Side-chain requirements for a nanobody against a subtilisin inhibitor domain

The target is a subtilisin inhibitor domain-containing protein from the Pseudonocardiaceae, and the sequence used here may represent a single domain of it.

Target sequence: MAFFEPIGACVLALACMAPAQPAESTFQLTSHDTRGRVGTVSLTCEPTGGSHPRRGNACDKLSEVDGKFDRLRAEPRACTLEYNPVDVSAVGKWRGEPVTFRTSYANPCVADNESAGVFTF

The site lies mainly on β-strands. It comprises target Gln28, Thr30 and His32, the stretch from Val38 to Val41, and a charged patch around Asp87 and Arg102, with loop residues such as Thr34, Pro85 and Phe121 completing the surface. The binder is a nanobody of 118 residues.

Starting sequence: QVQLQESGGGLVQAGGSLRLSCTTSGFTSSIALVSWFRQAPGEEREFVGRIFTIDDNTRYADSVKGRFTISRDNAKNTFYLQMNSLKTEDTAVYYCAALLFGENSLYWGQGTQVTVSS

Both chains are numbered sequentially, without an antibody numbering scheme. All complexes are computed models, and the binding outcomes drawn from them are predictions, not measurements. Each variant carries substitutions in the binder and is compared with the baseline, the best design up to that point.

1. L33Y replaces a CDR1 leucine that rests against target His32. With this substitution, the binder is predicted to hold the target far less tightly. No reliable binding geometry emerges, so it can only be inferred that tyrosine is too bulky for the space beside the histidine.

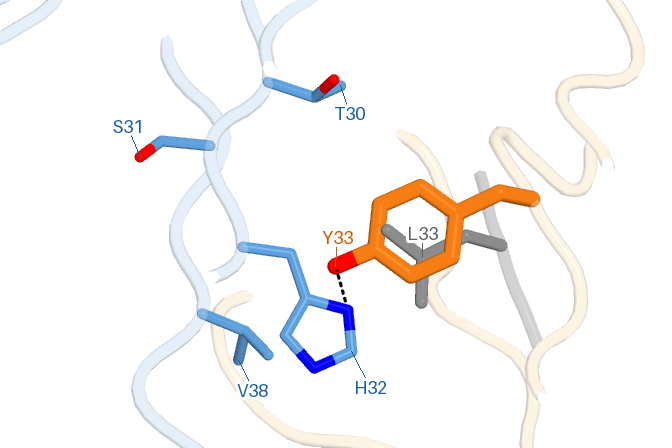
L33Y is shown with the old side chain in gray, the new one in orange, and target Thr30, Ser31, His32 and Val38 in blue. Each close-up shows one of several predicted models, with close polar atoms joined by dashes; the discussion ignores those that don't recur across predictions.

2. The binder is changed by R59Y in CDR2, where arginine packs against target Pro85 and Asp87, forms a salt bridge with Asp87 and hydrogen-bonds to target Ser104. What follows for predicted binding is severe impairment. The binder cannot be placed with confidence, plausibly because a neutral ring cannot replace the charge pair.

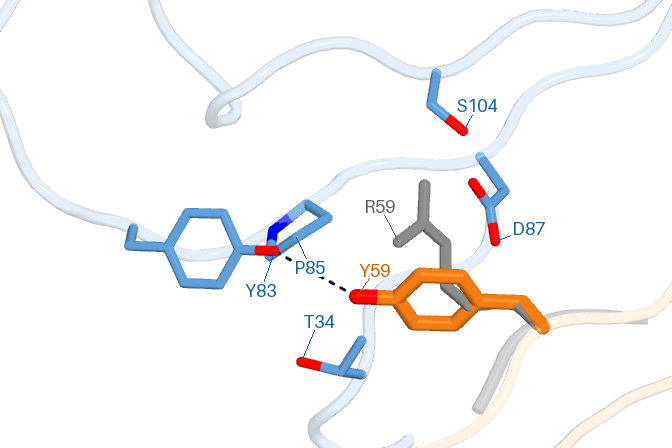
R59Y is shown beside target Pro85, Asp87 and Ser104.

3. N104M alters a CDR3 asparagine that only grazes target Val38, Gly39 and Thr40. With it applied, modelled binding is enhanced, and the variant becomes the baseline. Met104 packs against target Gly39 and Phe121, while binder Leu99 gains contact with target Gly39 and binder Phe101 with target Thr40. The flexible, nonpolar chain probably fills a hydrophobic patch that asparagine leaves uncovered.

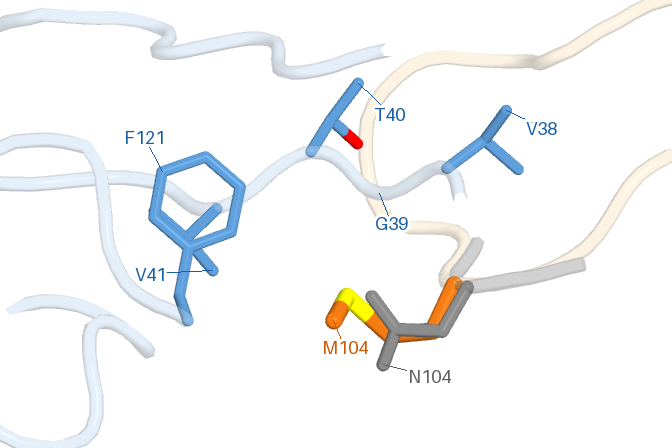
N104M is shown with target Val38 to Val41 and Phe121.

4. F52W enlarges a CDR2 ring that lies against target Thr30, Asp87, Val88, Ser89 and Arg102. With tryptophan here, the binder is expected to bind less tightly. The indole touches the same residues, so its added bulk may simply crowd a largely polar surface.

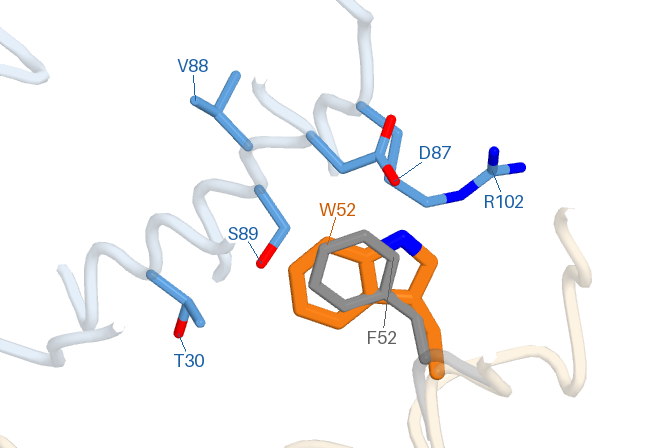
F52W is shown among target Thr30, Asp87, Val88, Ser89 and Arg102.

5. R59N puts a short amide in place of the arginine that engages target Pro85, Asp87 and Ser104. The computed consequence is a large loss of binding. The complex has no well-defined arrangement, which suggests that polarity alone cannot stand in for the reach and charge of arginine.

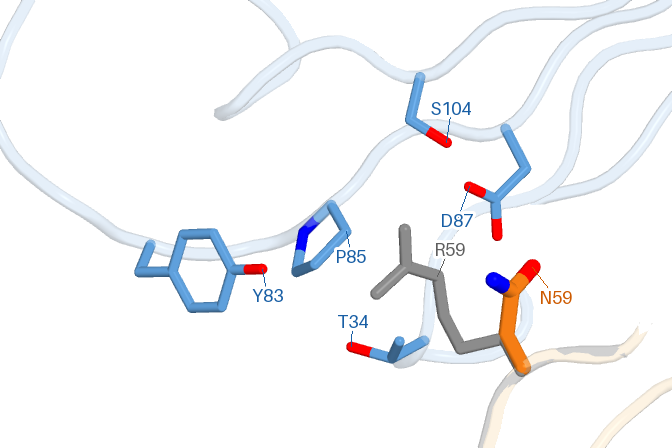
R59N is laid onto the baseline pose beside target Pro85, Asp87 and Ser104.

6. R59L and L106A together replace the arginine paired with target Asp87 and a CDR3 leucine that contacts target Val38. With both applied, predicted binding is greatly reduced, and no dependable pose is found. Loss of the salt bridge could suffice, given the earlier substitutions of Arg59, but the share of each change is unknown.

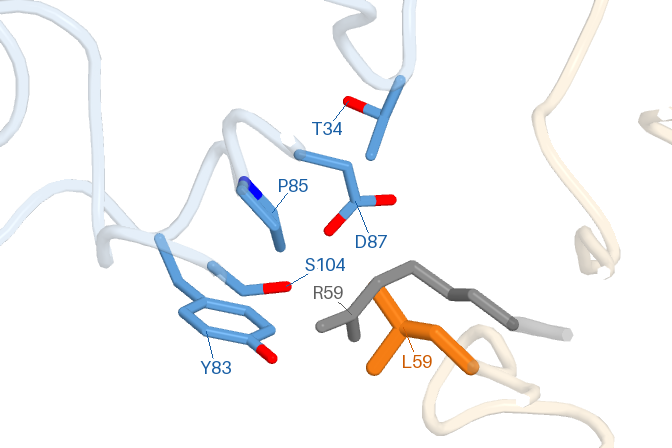
R59L is shown near target Tyr83, Pro85, Asp87 and Ser104.

7. N57W replaces a CDR2 asparagine that touches and hydrogen-bonds to target Arg102. With this substitution, the binder is predicted to bind more tightly, and Trp57 is carried forward. The indole lies against target Asp87, Arg102 and Thr103, while binder Phe52 exchanges contact with target Arg102 for target His32. Aromatic rings pair well with arginine, and the broader coverage probably outweighs the lost hydrogen bond.

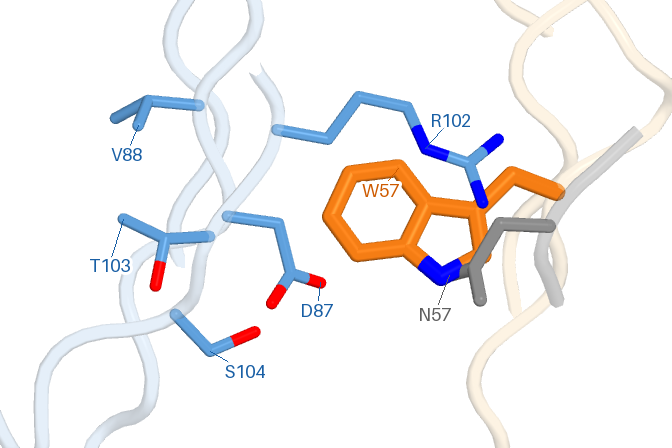
N57W is shown with target Asp87, Arg102 and Thr103.

8. The binder is changed by L106T, at the leucine that covers target Val38. The modelled result is a marked impairment of binding. The new contacts cannot be assigned reliably, but a shorter, more polar threonine is likely a poor partner for valine.

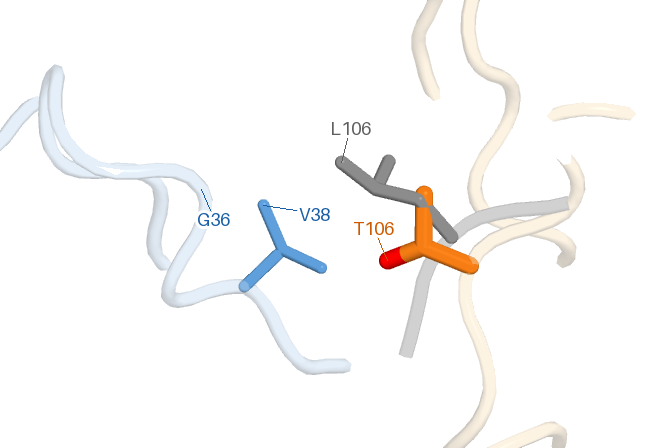
L106T is laid onto the baseline pose near target Gly36 and Val38.

9. W57S removes the indole that spans target Asp87, Arg102 and Thr103. With it applied, computed binding is reduced. Of these contacts serine keeps only Arg102; binder Phe52 also leaves target His32, and binder Glu103 loses a backbone hydrogen bond to target Thr40. This supports the inference that a broad side chain suits position 57.

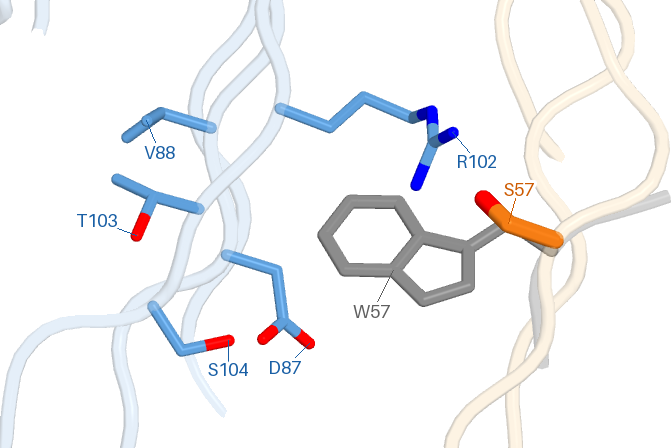
W57S is shown beside target Asp87, Arg102 and Thr103.

10. M104L exchanges the methionine lying on target Gly39 and Phe121 for another nonpolar residue. With leucine, the binder is expected to bind far less tightly, and it adopts no convincing pose. Since asparagine and leucine both fare worse, the site seems to favor the unbranched reach of methionine as well as its hydrophobicity.

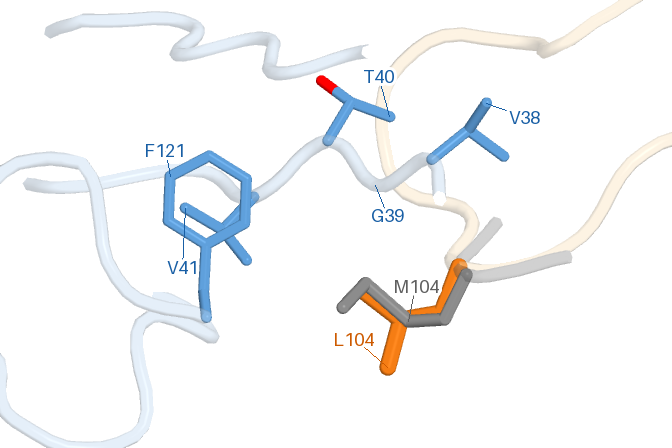
M104L is shown with target Val38 to Val41 and Phe121.

11. The binder is changed by F101Y, which adds a hydroxyl to the CDR3 ring contacting target Gln28 and Thr40. What follows is a predicted enhancement of binding, and Tyr101 joins the baseline. The hydroxyl may suit these polar neighbors, but the contacts are unchanged and do not explain the gain.

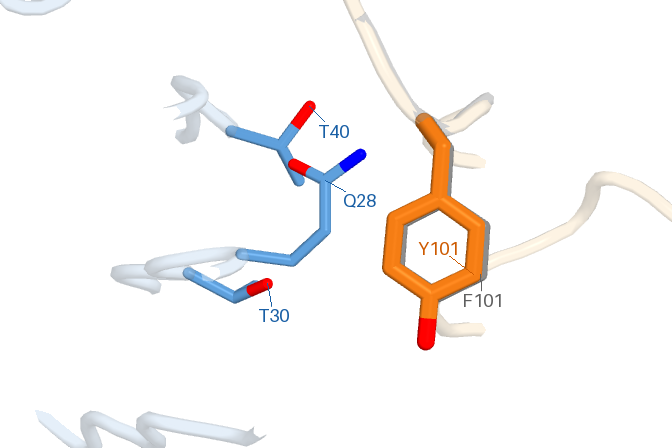
F101Y is shown near target Gln28, Thr30 and Thr40.

12. L100V and E103N both alter CDR3, where Leu100 scarcely reaches target Thr40 and Glu103 hydrogen-bonds to it through the main chain. With the pair applied, modelled binding is sharply reduced. Val100 remains peripheral, and Asn103 still bonds to Thr40 but loses the backbone-to-backbone link. Among other shifts, binder Arg50 loses packing against target Asp87 and gains hydrogen bonds to target His32 and Asp33. The interface seems to rearrange, though this variant cannot show which substitution is responsible.

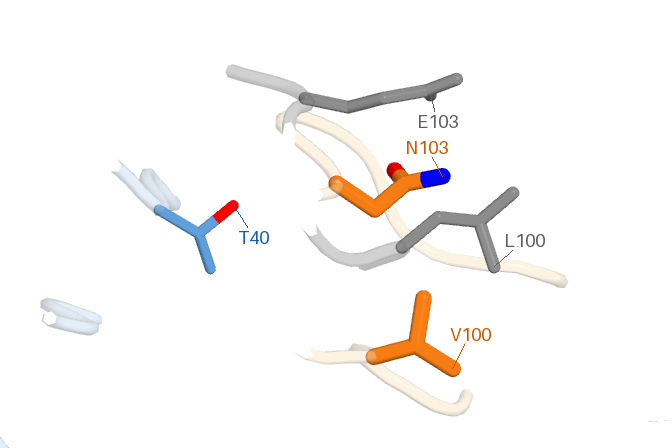
L100V and E103N are shown with target Thr40.

13. L100V alone shortens the leucine that brushes target Thr40. With this single substitution, the binder is predicted to bind far less tightly. Valine likewise makes little contact, yet binder Glu103 loses a hydrogen bond to Thr40, and target His32 loses binder Phe52 while gaining a bond to binder Arg50. Leu100 may therefore support the shape of CDR3, and its loss could account for much of the preceding result.

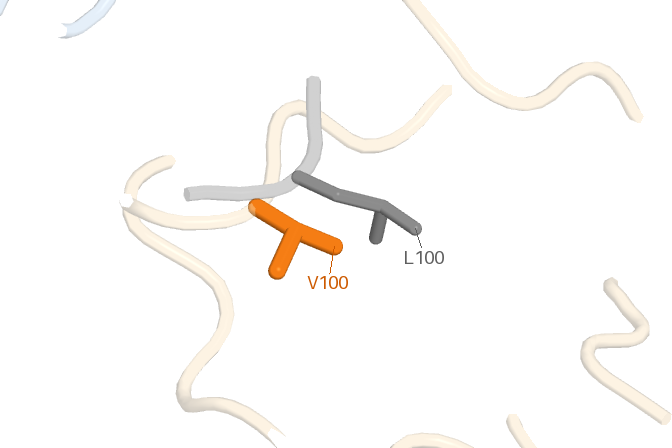
L100V is shown with no target residue near enough to be drawn.

14. The binder is changed by E103N alone, at the residue whose backbone pairs with target Thr40. The computed effect on binding is impairment. The backbone hydrogen bonds persist, so the contacts offer no explanation, although the lost negative charge might matter at longer range.

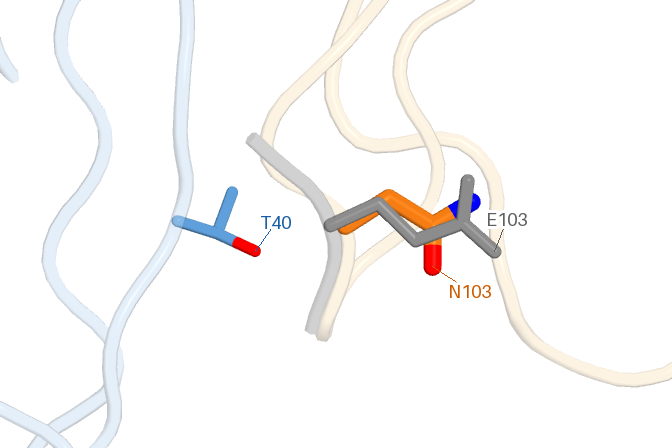
E103N is shown beside target Thr40.

15. E103N is combined with S105T, altering both the backbone partner of target Thr40 and a serine in marginal contact with target Val38. With both applied, predicted binding is reduced. Asn103 keeps the backbone bonds and Thr105 stays marginal, so the added methyl group apparently supplies nothing that offsets E103N.

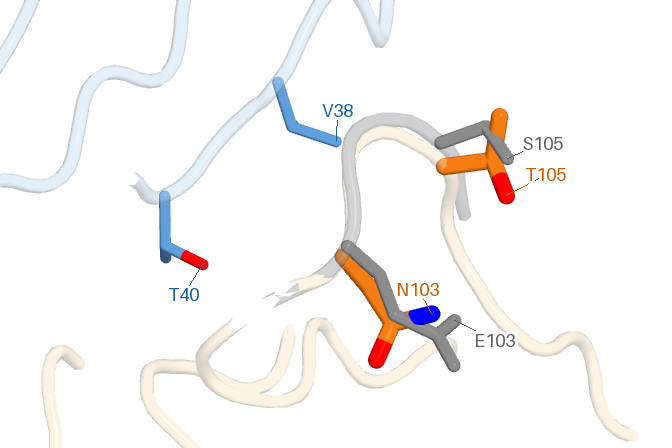
E103N and S105T are shown with target Val38 and Thr40.

16. S35K replaces a CDR1 serine that hydrogen-bonds to target His32. With lysine here, the binder is expected to bind much less tightly, and its placement becomes uncertain. A long, charged chain probably cannot fit where the small hydroxyl meets the histidine.

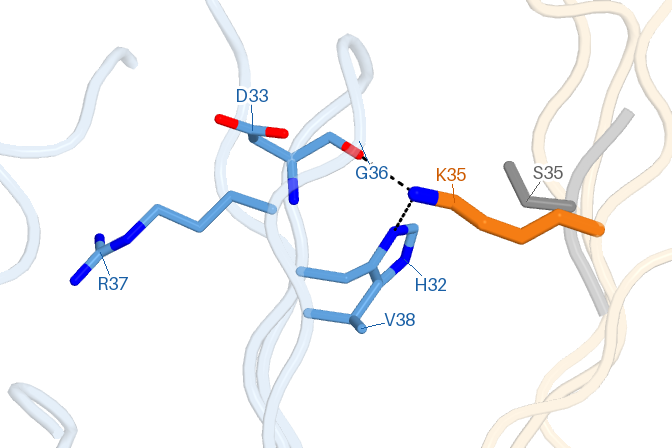
S35K is shown near target His32, Asp33, Gly36, Arg37 and Val38.

17. The binder is changed by F52T and E103N, at the ring contacting target Thr30, His32, Asp87 and Ser89 and at the backbone partner of target Thr40. What follows for modelled binding is enhancement, and both substitutions enter the baseline. Thr52 makes no persistent target contact, while Asn103 retains the backbone-to-backbone bond. Because E103N alone is unfavorable on the same baseline, the gain points to F52T, at least alongside Asn103. A smaller residue may relieve crowding, consistent with F52W, but the contacts do not establish this.

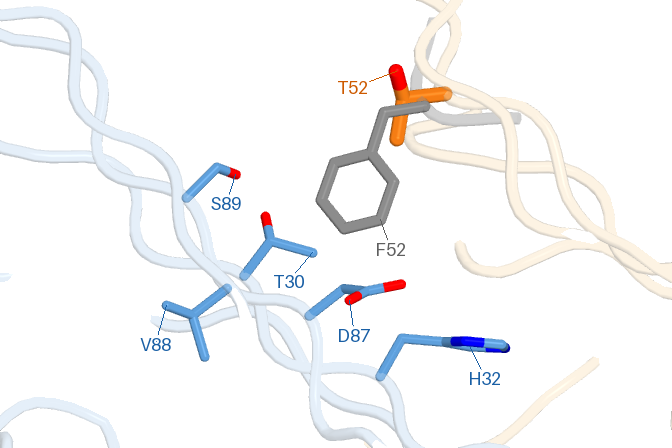
F52T is shown among target Thr30, His32, Asp87, Val88 and Ser89.

18. R50H replaces a CDR2 arginine that packs against target His32 and Asp87 and forms a salt bridge with the latter. With it applied, predicted binding is reduced. His50 touches and hydrogen-bonds to both residues, but a mostly neutral imidazole presumably cannot make up for the lost charge pair.

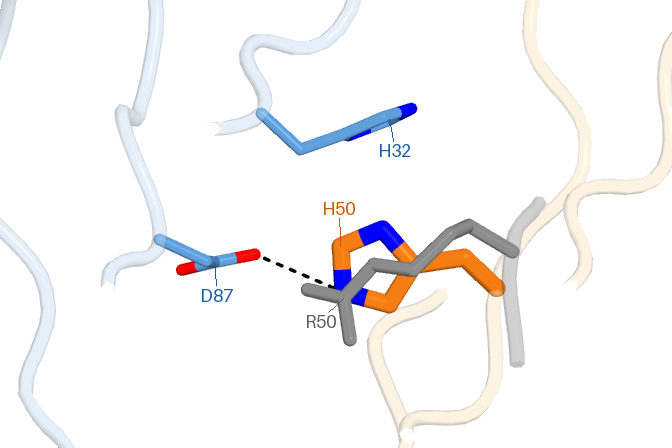
R50H is shown with target His32 and Asp87.

The best design overall is variant 17, which carries F52T, N57W, F101Y, E103N and N104M. It is predicted to bind far better than the starting nanobody, and its interface is modelled with confidence.

Final sequence: QVQLQESGGGLVQAGGSLRLSCTTSGFTSSIALVSWFRQAPGEEREFVGRITTIDDWTRYADSVKGRFTISRDNAKNTFYLQMNSLKTEDTAVYYCAALLYGNMSLYWGQGTQVTVSS

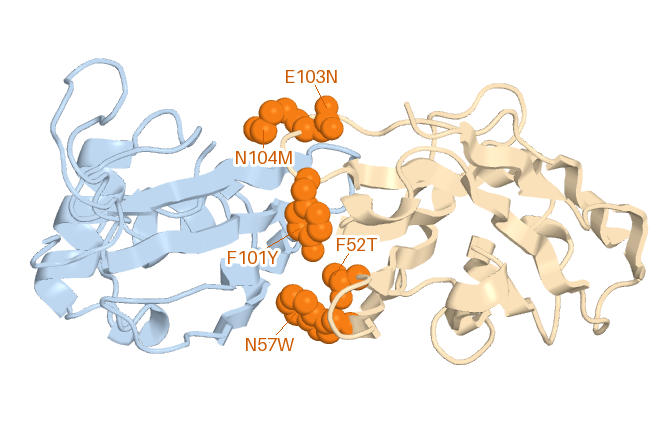
The whole final complex is shown with the target in pale blue, the binder in pale orange, and the side chains that differ from the start as orange spheres.

The predictions favor a binder that meets the target's charged patch with CDR2. Binder Arg50 and Arg59 both form salt bridges with target Asp87, and aromatic, polar and aliphatic replacements of Arg59 all accompany large predicted losses. Target Arg102 is best covered by a broad aromatic residue at binder position 57, with binder Asp55 supplying an opposite charge. At binder position 52, a small threonine is favored in the company of Asn103, even though it gives up contacts.

CDR3 carries the other main part of the interface, pairing its backbone at position 103 with target Thr40. The models favor methionine at binder position 104 against target Gly39 and Phe121, leucine at 106 against target Val38, and tyrosine at 101 beside target Gln28 and Thr40. Binder Leu100 is best retained despite its slight contact. The changes to avoid, on these predictions, are removing either positive charge at target Asp87, placing bulkier residues at binder positions 33, 35 or 52, and exchanging the nonpolar residues at 100, 104 and 106 for shorter, branched ones.